Antibody Fv variants against a bacterial KTSC domain-containing protein

The target was a bacterial KTSC domain-containing protein: MPHVESSMMTAVCYDAALRELEITFATGRVYVYGDVPAEIYAALLAAPSKGEYFNAAIRDAFPTRRTR

The starting Fv, numbered sequentially along each chain, was: VH: QVQLVQSGAEVKKPGSSVKVSCKASGYTLTNLYISWVRQAPGQGLEWIGGIVPSSGRTNYNAKFQGRVTITVDKSTTTAYMELSSLRSEDTAVYFCARYERIGNVIAMAVWGQGTTVTVSS VL: DIQMTQSPSSLSASVGDRVTITCKASQSIYFLLAWYQQKPGKAPKFLIYAADNLDSGVPDRFSGSGSGTDFTLTISSLQPEDFATYFCQQNVNVPFTFGQGTKLEIK

Backbone model:
């Protein structure tokens, strides 16, 4: 995965077939968010602050599982 | 390095079924999405559907819903696509392709060599 | 379903030419577009992901651009090995549809 510019997260990967957004956080923890529209993923990548966008639009907004 | 090796050419009659295999080597079929794409003679590419090997979750193009079944055998690292009720317009080269994580996207980066299916009476 | 329309359907050009192929989506696909090269009798070869990122090993004469609905693939100095058909594909929603293809022929 390429490095994303963010102090909070180090990688982001989106699977449009499953509508799953995977985020690797700076802590090393990995979460998968379900039912995420491609619009949200695109906005996250375009956001000037990915951490602020995550907290505003993604945190607690989607079914979530921790995979690491 | 991942390679996808598909089964050999098939000649089928209308109304029958075909099952094409796609074996992955050098890598475990776990969470990597495998999809199927076909190309009729002289035509473009048509996405058929795909499967997540680890969970068995599938997605199908509605055009093929009810006629296509995609499965995986994890013990042999092989995916299968079965297309039933064949018609002459199903004559095509059928490709499997593996999605890979490339940066922040998943894309069909690795393709099998293709399997020619000919449907004729 | 999202329709992907490529232009032109075919194109003839000489070695060294700059060529541009366009791809238009029927609705916004943001930047979630891939490009593929296919030579006769072969499987498609992955070239570009996320509109403008080259896959490893793809020559830098290839470039992609665009977002939303309008995308381009550019070959800055055409080489003999670039004779092929090029396809775009949206990666936003199933079915992950392809453009109809652009056949690039060398004069």
């Amino acid at each position: 995965m390429p490095h994303v510019e963010s102090s909070m997260m180090t990688a982001v990967c989106y699977d449009a077939a499953l509508r799953e957004l995977e985020i690797t956080f700076a802590t090393g923890r990995v979460y998968v968010y379900g039912d995420v529209p491609a619009e949200i993923y695109a906005a996250l990548l375009a956001a000037p602050s990915k951490g602020e966008y995550f907290n505003a639009a993604i945190r607690d907004a989607f079914p979530t599982r921790r995979t690491r | 390095q991942v390679q996808l090796v598909q089964s050999g050419a098939e000649v089928k009659k209308p109304g029958s079924s075909v099952k094409v295999s796609c074996k992955a080597s050098g890598y475990t079929l776990t969470n990597l999405y495998i999809s199927w794409v076909r190309q009729a003679p002289g035509q473009g590419l048509e996405w058929i559907g795909g499967i997540v090997p680890s969970s068995g979750r599938t997605n199908y193009n509605a055009k093929f819903q009810g006629r296509v079944t995609i499965t995986v055998d994890k013990s042999t690292t092989t995916a299968y696509m079965e297309l039933s009720s064949l018609r002459s317009e199903d004559t095509a080269v059928y490709f499997c392709a593996r999605y890979e994580r490339i940066g922040n996207v998943i894309a069909m980066a690795v393709w099998g060599q293709g399997t020619t299916v000919t449907v004729s009476s | 379903d999202i329709q992907m329309t490529q232009s032109p359907s075919s194109l003839s050009a000489s070695v060294g030419d700059r060529v541009t192929i366009t791809c238009k989506a029927s609705q916004s696909i943001y930047f979630l577009l891939a490009w593929y090269q296919q030579k006769p009798g072969k499987a498609p070869k992955f070239l570009i992901y996320a509109a403008d990122n080259l896959d490893s090993g793809v020559p830098d004469r290839f470039s992609g651009s665009g977002s939303g609905t309008d995308f381009t693939l550019t070959i800055s100095s055409l080489q003999p090995e670039d004779f092929a058909t090029y396809f775009c594909q949206q990666n936003v929603n199933v079915p992950f549809t392809f453009g109809q293809g652009t056949k690039l022929e060398i004069k």

All structures and binding outcomes here were predicted by computer, with rankings taken from a model's score of the interface.

1. The first candidate carried VH R57K, replacing a CDR-H2 arginine that formed a salt bridge with target E20. It ranked about level with the starting design, which remained the reference, meaning the best design so far. The lysine only grazed target A17 and L18, suggesting that the salt bridge added little.

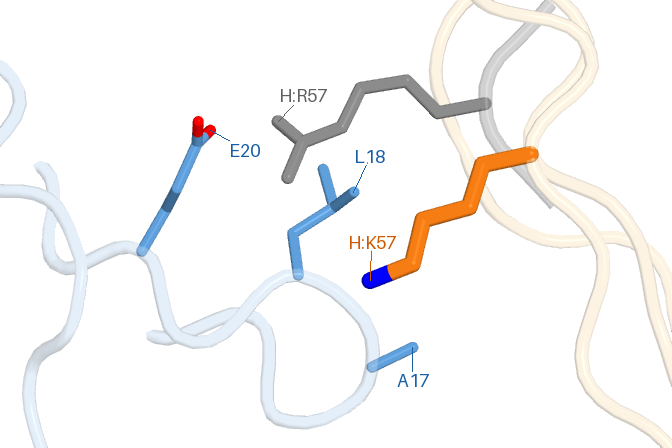
VH R57K is shown with target A17, L18 and E20, the old side chain in gray, the new in orange and the target residues in blue. Each close-up shows one of several predicted models, with close polar atoms joined by dashes; a bond that most other predictions lack is treated as absent in the text.

2. Next came VH V52L with VL F31L. The CDR-H2 valine rested on target L18, and the CDR-L1 phenylalanine covered Y41, A42 and L45 on the target helix. The pair was predicted to be harmless but no better, so the reference stayed. VH L52 kept the L18 contact, VL L31 retained only L45, and neighboring VL L32 gained target A38, which may have offset the lost packing.

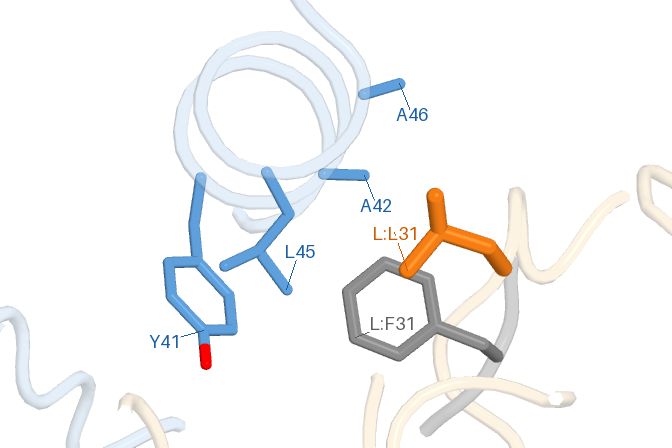
VL F31L is shown beside target Y41, A42, L45 and A46.

3. VL L32N put a polar amide in place of the CDR-L1 leucine lying against target Y41. The predicted effect was negative, and the change was dropped. The model could not place this Fv confidently, so the reason is uncertain, but asparagine is plausibly a poorer partner than leucine for an aromatic ring.

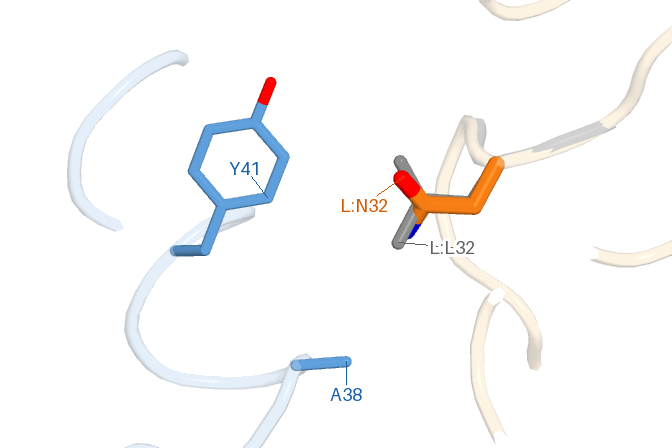
VL L32N is overlaid on the reference pose, with target A38 and Y41.

4. VL L32W and VL V92L enlarged both that leucine and a CDR-L3 valine that brushed target A16 and A38. This candidate ranked lower than the reference and was set aside. No reliable binding geometry emerged. Crowding against the target helix is possible, though neither change can be blamed alone.

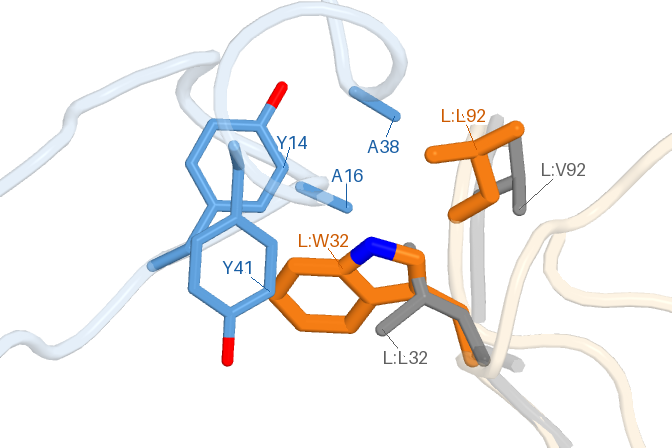
VL L32W and V92L are overlaid on the reference pose, with target Y14, A16, A38 and Y41.

5. VH Y33T was combined with VL N93E. The CDR-H1 tyrosine leaned on target A17, while the CDR-L3 asparagine had no consistent target contact. Together they were predicted to stabilize the complex, and both entered the reference. VH T33 only skimmed target D15 and A17, and VL E93 found no steady partner. Elsewhere, VH N104 gained packing against target P2 and V4 and a hydrogen bond to the P2 backbone. The benefit may have been indirect and cannot be assigned to either change.

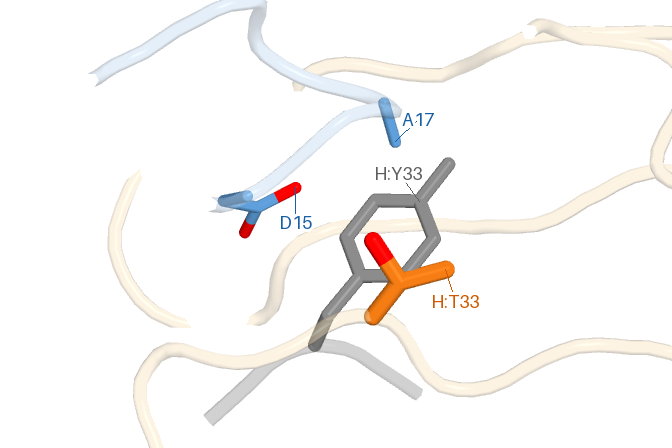
VH Y33T is shown with target D15 and A17.

6. VH I106N replaced a CDR-H3 isoleucine that lay along C13, Y14 and D15 of a target strand. The predicted effect was neutral, leaving the reference in place. The asparagine hydrogen-bonded to the target Y14 backbone, while VH N104 lost its contacts with target P2 and V4. The new bond may have roughly balanced the losses.

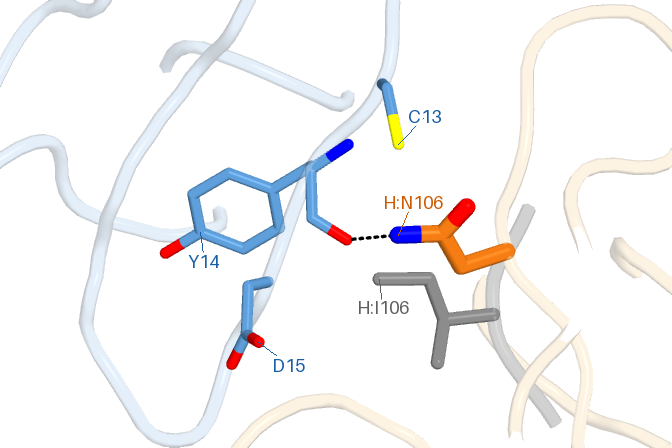
VH I106N is shown against target C13, Y14 and D15.

7. VH N104Y changed a CDR-H3 asparagine that touched target P2, V4 and V12, hydrogen-bonded to the P2 and V12 backbones, and bonded through its own backbone to target Y41. The candidate scored about the same as the reference and was not adopted. Tyrosine kept the Y41 bond and reached target L45, while VH V105 and VL N53 lost touch with target P2. Packing on the helix apparently made up for the contacts given up.

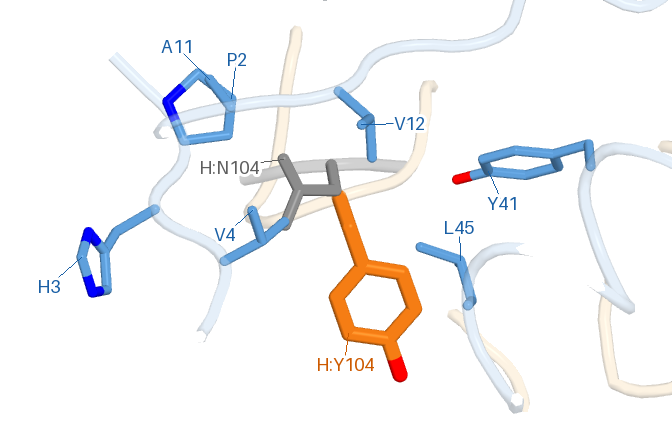
VH N104Y is shown among target residues including P2, V4, V12, Y41 and L45.

8. VL V94L lengthened a CDR-L3 side chain that sat against A17 in a target loop. The change was predicted to be helpful and was carried forward. Leucine still met A17, now joined by VH Y99. VH N104 gained a backbone-to-backbone hydrogen bond with target Y14 and a side-chain bond to target Y41, giving up its bonds to target P2 and V12 and its V4 contact. The larger residue may have reseated the Fv so that CDR-H3 paired better with the strand.

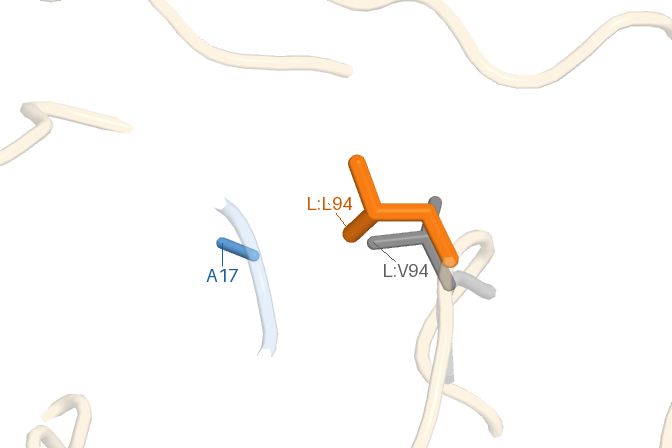
VL V94L is shown next to target A17.

9. VH I106V trimmed the isoleucine, which by now contacted target C13 and D15 and shared a backbone hydrogen bond with target Y14. Superior by the score, this candidate became the reference. Valine preserved the bond and the D15 packing but no longer pressed on C13. Its smaller, still β-branched shape may have fitted beside the strand more easily, although the contacts alone did not explain the gain.

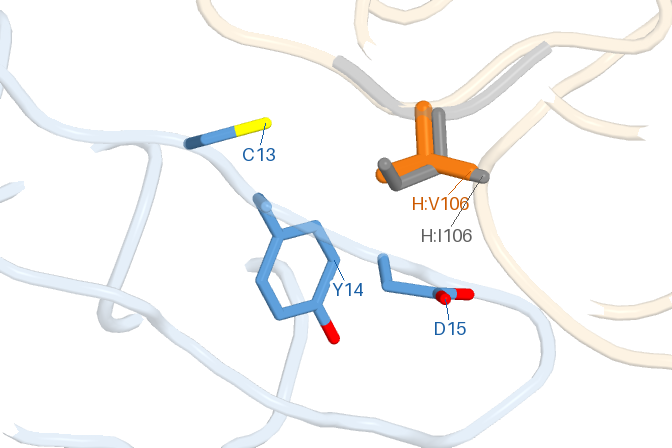
VH I106V is shown alongside target C13, Y14 and D15.

10. VL E93I exchanged a CDR-L3 glutamate, in only glancing contact with target A16, for a hydrophobic residue. It was predicted to be very harmful and was discarded. The model gave no dependable pose, and so slight a contact does not account for the loss. An effect on loop shape or charge is possible.

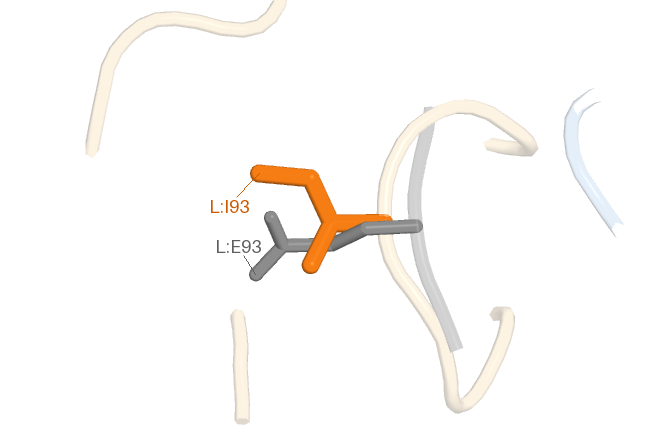
VL E93I is shown with no target residue near enough to draw.

11. VL Y30R replaced the CDR-L1 tyrosine that spanned A38, E39 and A42 on the target helix. The candidate ranked far lower, and the reference held. Its placement was too uncertain to assign contacts. Although arginine could in principle pair with target E39, a flexible charged chain probably covered this patch less well than a flat ring.

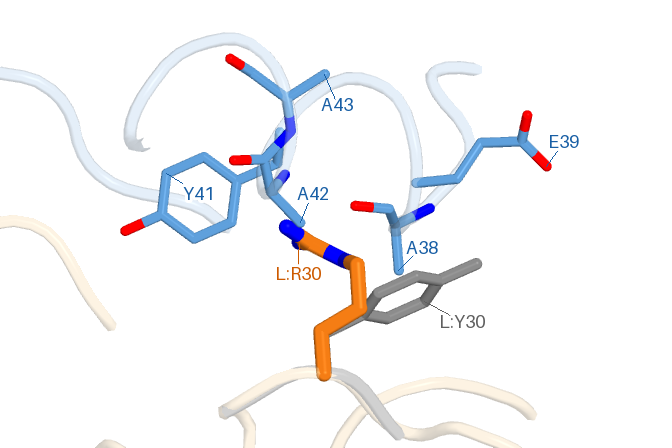
VL Y30R is overlaid on the reference pose, with target A38, E39, Y41, A42 and A43.

12. VH N104Y was tried on the current reference, where the asparagine paired with the target Y14 backbone and bonded to target Y41 through both backbone and side chain. It was predicted to destabilize the complex greatly and was rejected. Tyrosine kept both backbone bonds and touched target P2 and L45, but the side-chain bond to Y41 vanished, as did the bond from VH R57 to the target L18 backbone. The same change had been neutral in candidate 7, before the asparagine side chain engaged Y41, so its cost probably depended on that newer arrangement.

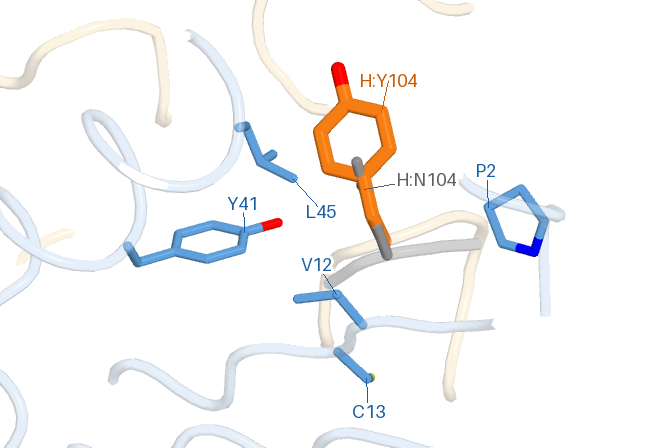
VH N104Y is shown with target P2, V12, C13, Y41 and L45.

13. VH R101L removed a CDR-H3 arginine that lay on target C13 and formed a salt bridge with target E22. The predicted effect was strongly negative, so arginine stayed. No trustworthy complex was modelled. Leucine cannot pair with a carboxylate, which suggests that this salt bridge mattered more than the one to target E20.

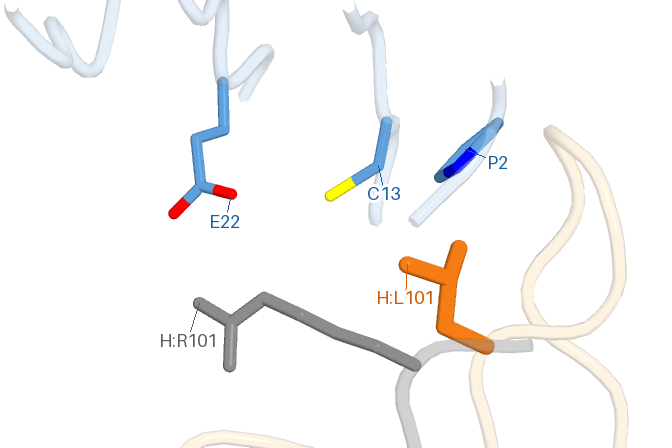
VH R101L is shown near target P2, C13 and E22.

14. VH N104D and VL Y30V changed the asparagine bonded to target Y14 and Y41 and the tyrosine covering target A38, E39 and A42. The pair was far inferior by the score, and neither was kept. VH D104 touched target V12 and L45 but retained only its backbone bond to Y41. VL V30 reached only A42, while VH V105 gained packing on target Y41. Lost hydrogen bonds, reduced helix coverage or both could have been responsible.

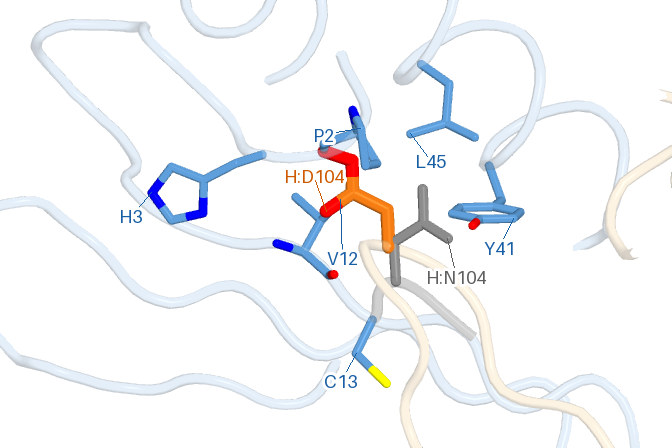
VH N104D is shown with target P2, H3, V12, C13, Y41 and L45.

15. VH Y99H placed a smaller ring where a CDR-H3 tyrosine contacted target A17. The candidate ranked higher and took over as the reference. Histidine scarcely reached A17, and no new contact explained the improvement. It may have eased crowding around the target loop.

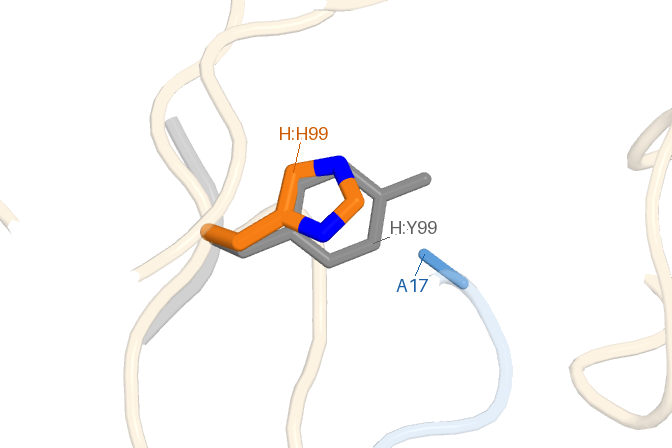
VH Y99H is shown beside target A17.

16. VH N31D added a negative charge at a CDR-H1 position that just brushed target L18. It was predicted to be harmless, without benefit, and the reference was unchanged. Aspartate made the same marginal contact, consistent with a peripheral position.

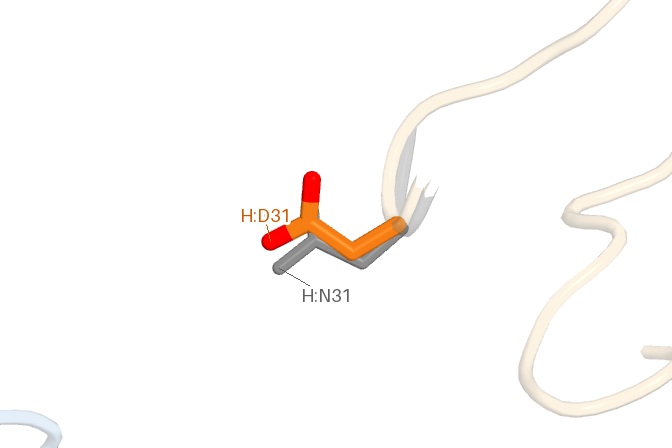
VH N31D is shown with no target residue close enough to include.

17. VH R57Y replaced the arginine that now lay against target L18, hydrogen-bonded to its backbone and formed a salt bridge with target E20. The ranking hardly moved, so the reference stood. Tyrosine kept only the L18 packing, again suggesting that the polar contacts here were dispensable.

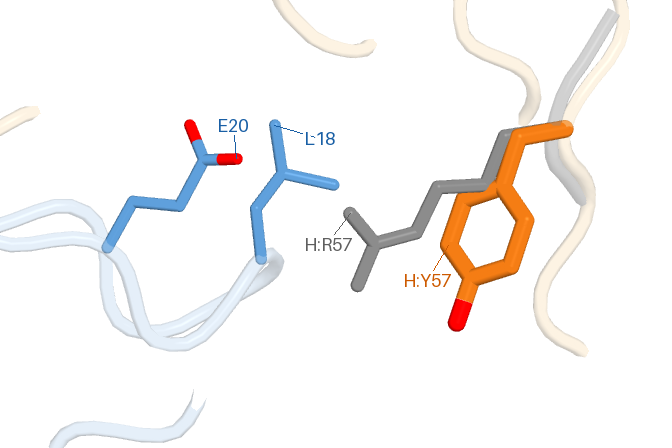
VH R57Y is shown with target L18 and E20.

18. VH R57K was paired with VL L94I, changing the arginine at target L18 and E20 and the leucine on target A17. Their predicted effect was neither positive nor negative, and neither was adopted. Lysine made only faint contact with L18, while isoleucine maintained the A17 packing, probably serving much as leucine had.

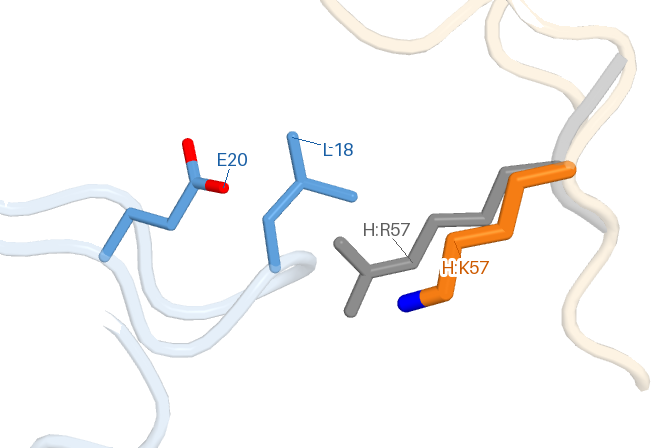
VH R57K is shown near target L18 and E20.

The best design overall was candidate 15, which carried VH Y33T, Y99H and I106V with VL N93E and V94L. It ranked far higher than the start and had a confidently predicted interface.

Its sequence was: VH: QVQLVQSGAEVKKPGSSVKVSCKASGYTLTNLTISWVRQAPGQGLEWIGGIVPSSGRTNYNAKFQGRVTITVDKSTTTAYMELSSLRSEDTAVYFCARHERIGNVVAMAVWGQGTTVTVSS VL: DIQMTQSPSSLSASVGDRVTITCKASQSIYFLLAWYQQKPGKAPKFLIYAADNLDSGVPDRFSGSGSGTDFTLTISSLQPEDFATYFCQQNVELPFTFGQGTKLEIK

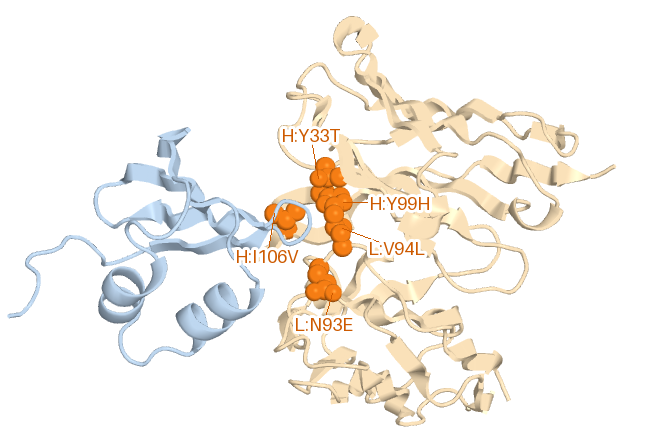
The whole final complex is shown with the target in pale blue, the binder in pale orange and the side chains that differ from the start as orange spheres.

Against this target, the predictions favored a CDR-H3 that ran along the strand, with VH N104 and V106 both bonding to the target Y14 backbone. In that arrangement, VH 104 did best as an asparagine bonded to target Y41, and VH 106 as a compact valine. At VH 101, the predictions favored an arginine reaching target E22.

On the target helix, they favored aromatic and hydrophobic cover from CDR-L1: VL Y30 over target A38, E39 and A42, and a medium-sized VL L32 against target Y41, supported by VL F31 and by VL V92 from CDR-L3. The target loop from A16 to L18 was met by nonpolar VH V52, VL F96 and VL 94, where leucine outranked valine. VH 57 tolerated lysine or tyrosine, and histidine was preferred to tyrosine at VH 99.

The predictions argued against leucine at VH 101, arginine at VL 30, asparagine at VL 32, added bulk at VL 32 and 92 together, and tyrosine at VH 104 once the asparagine side chain had engaged target Y41. They also strongly favored keeping glutamate over isoleucine at VL 93, even though that position hardly met the target.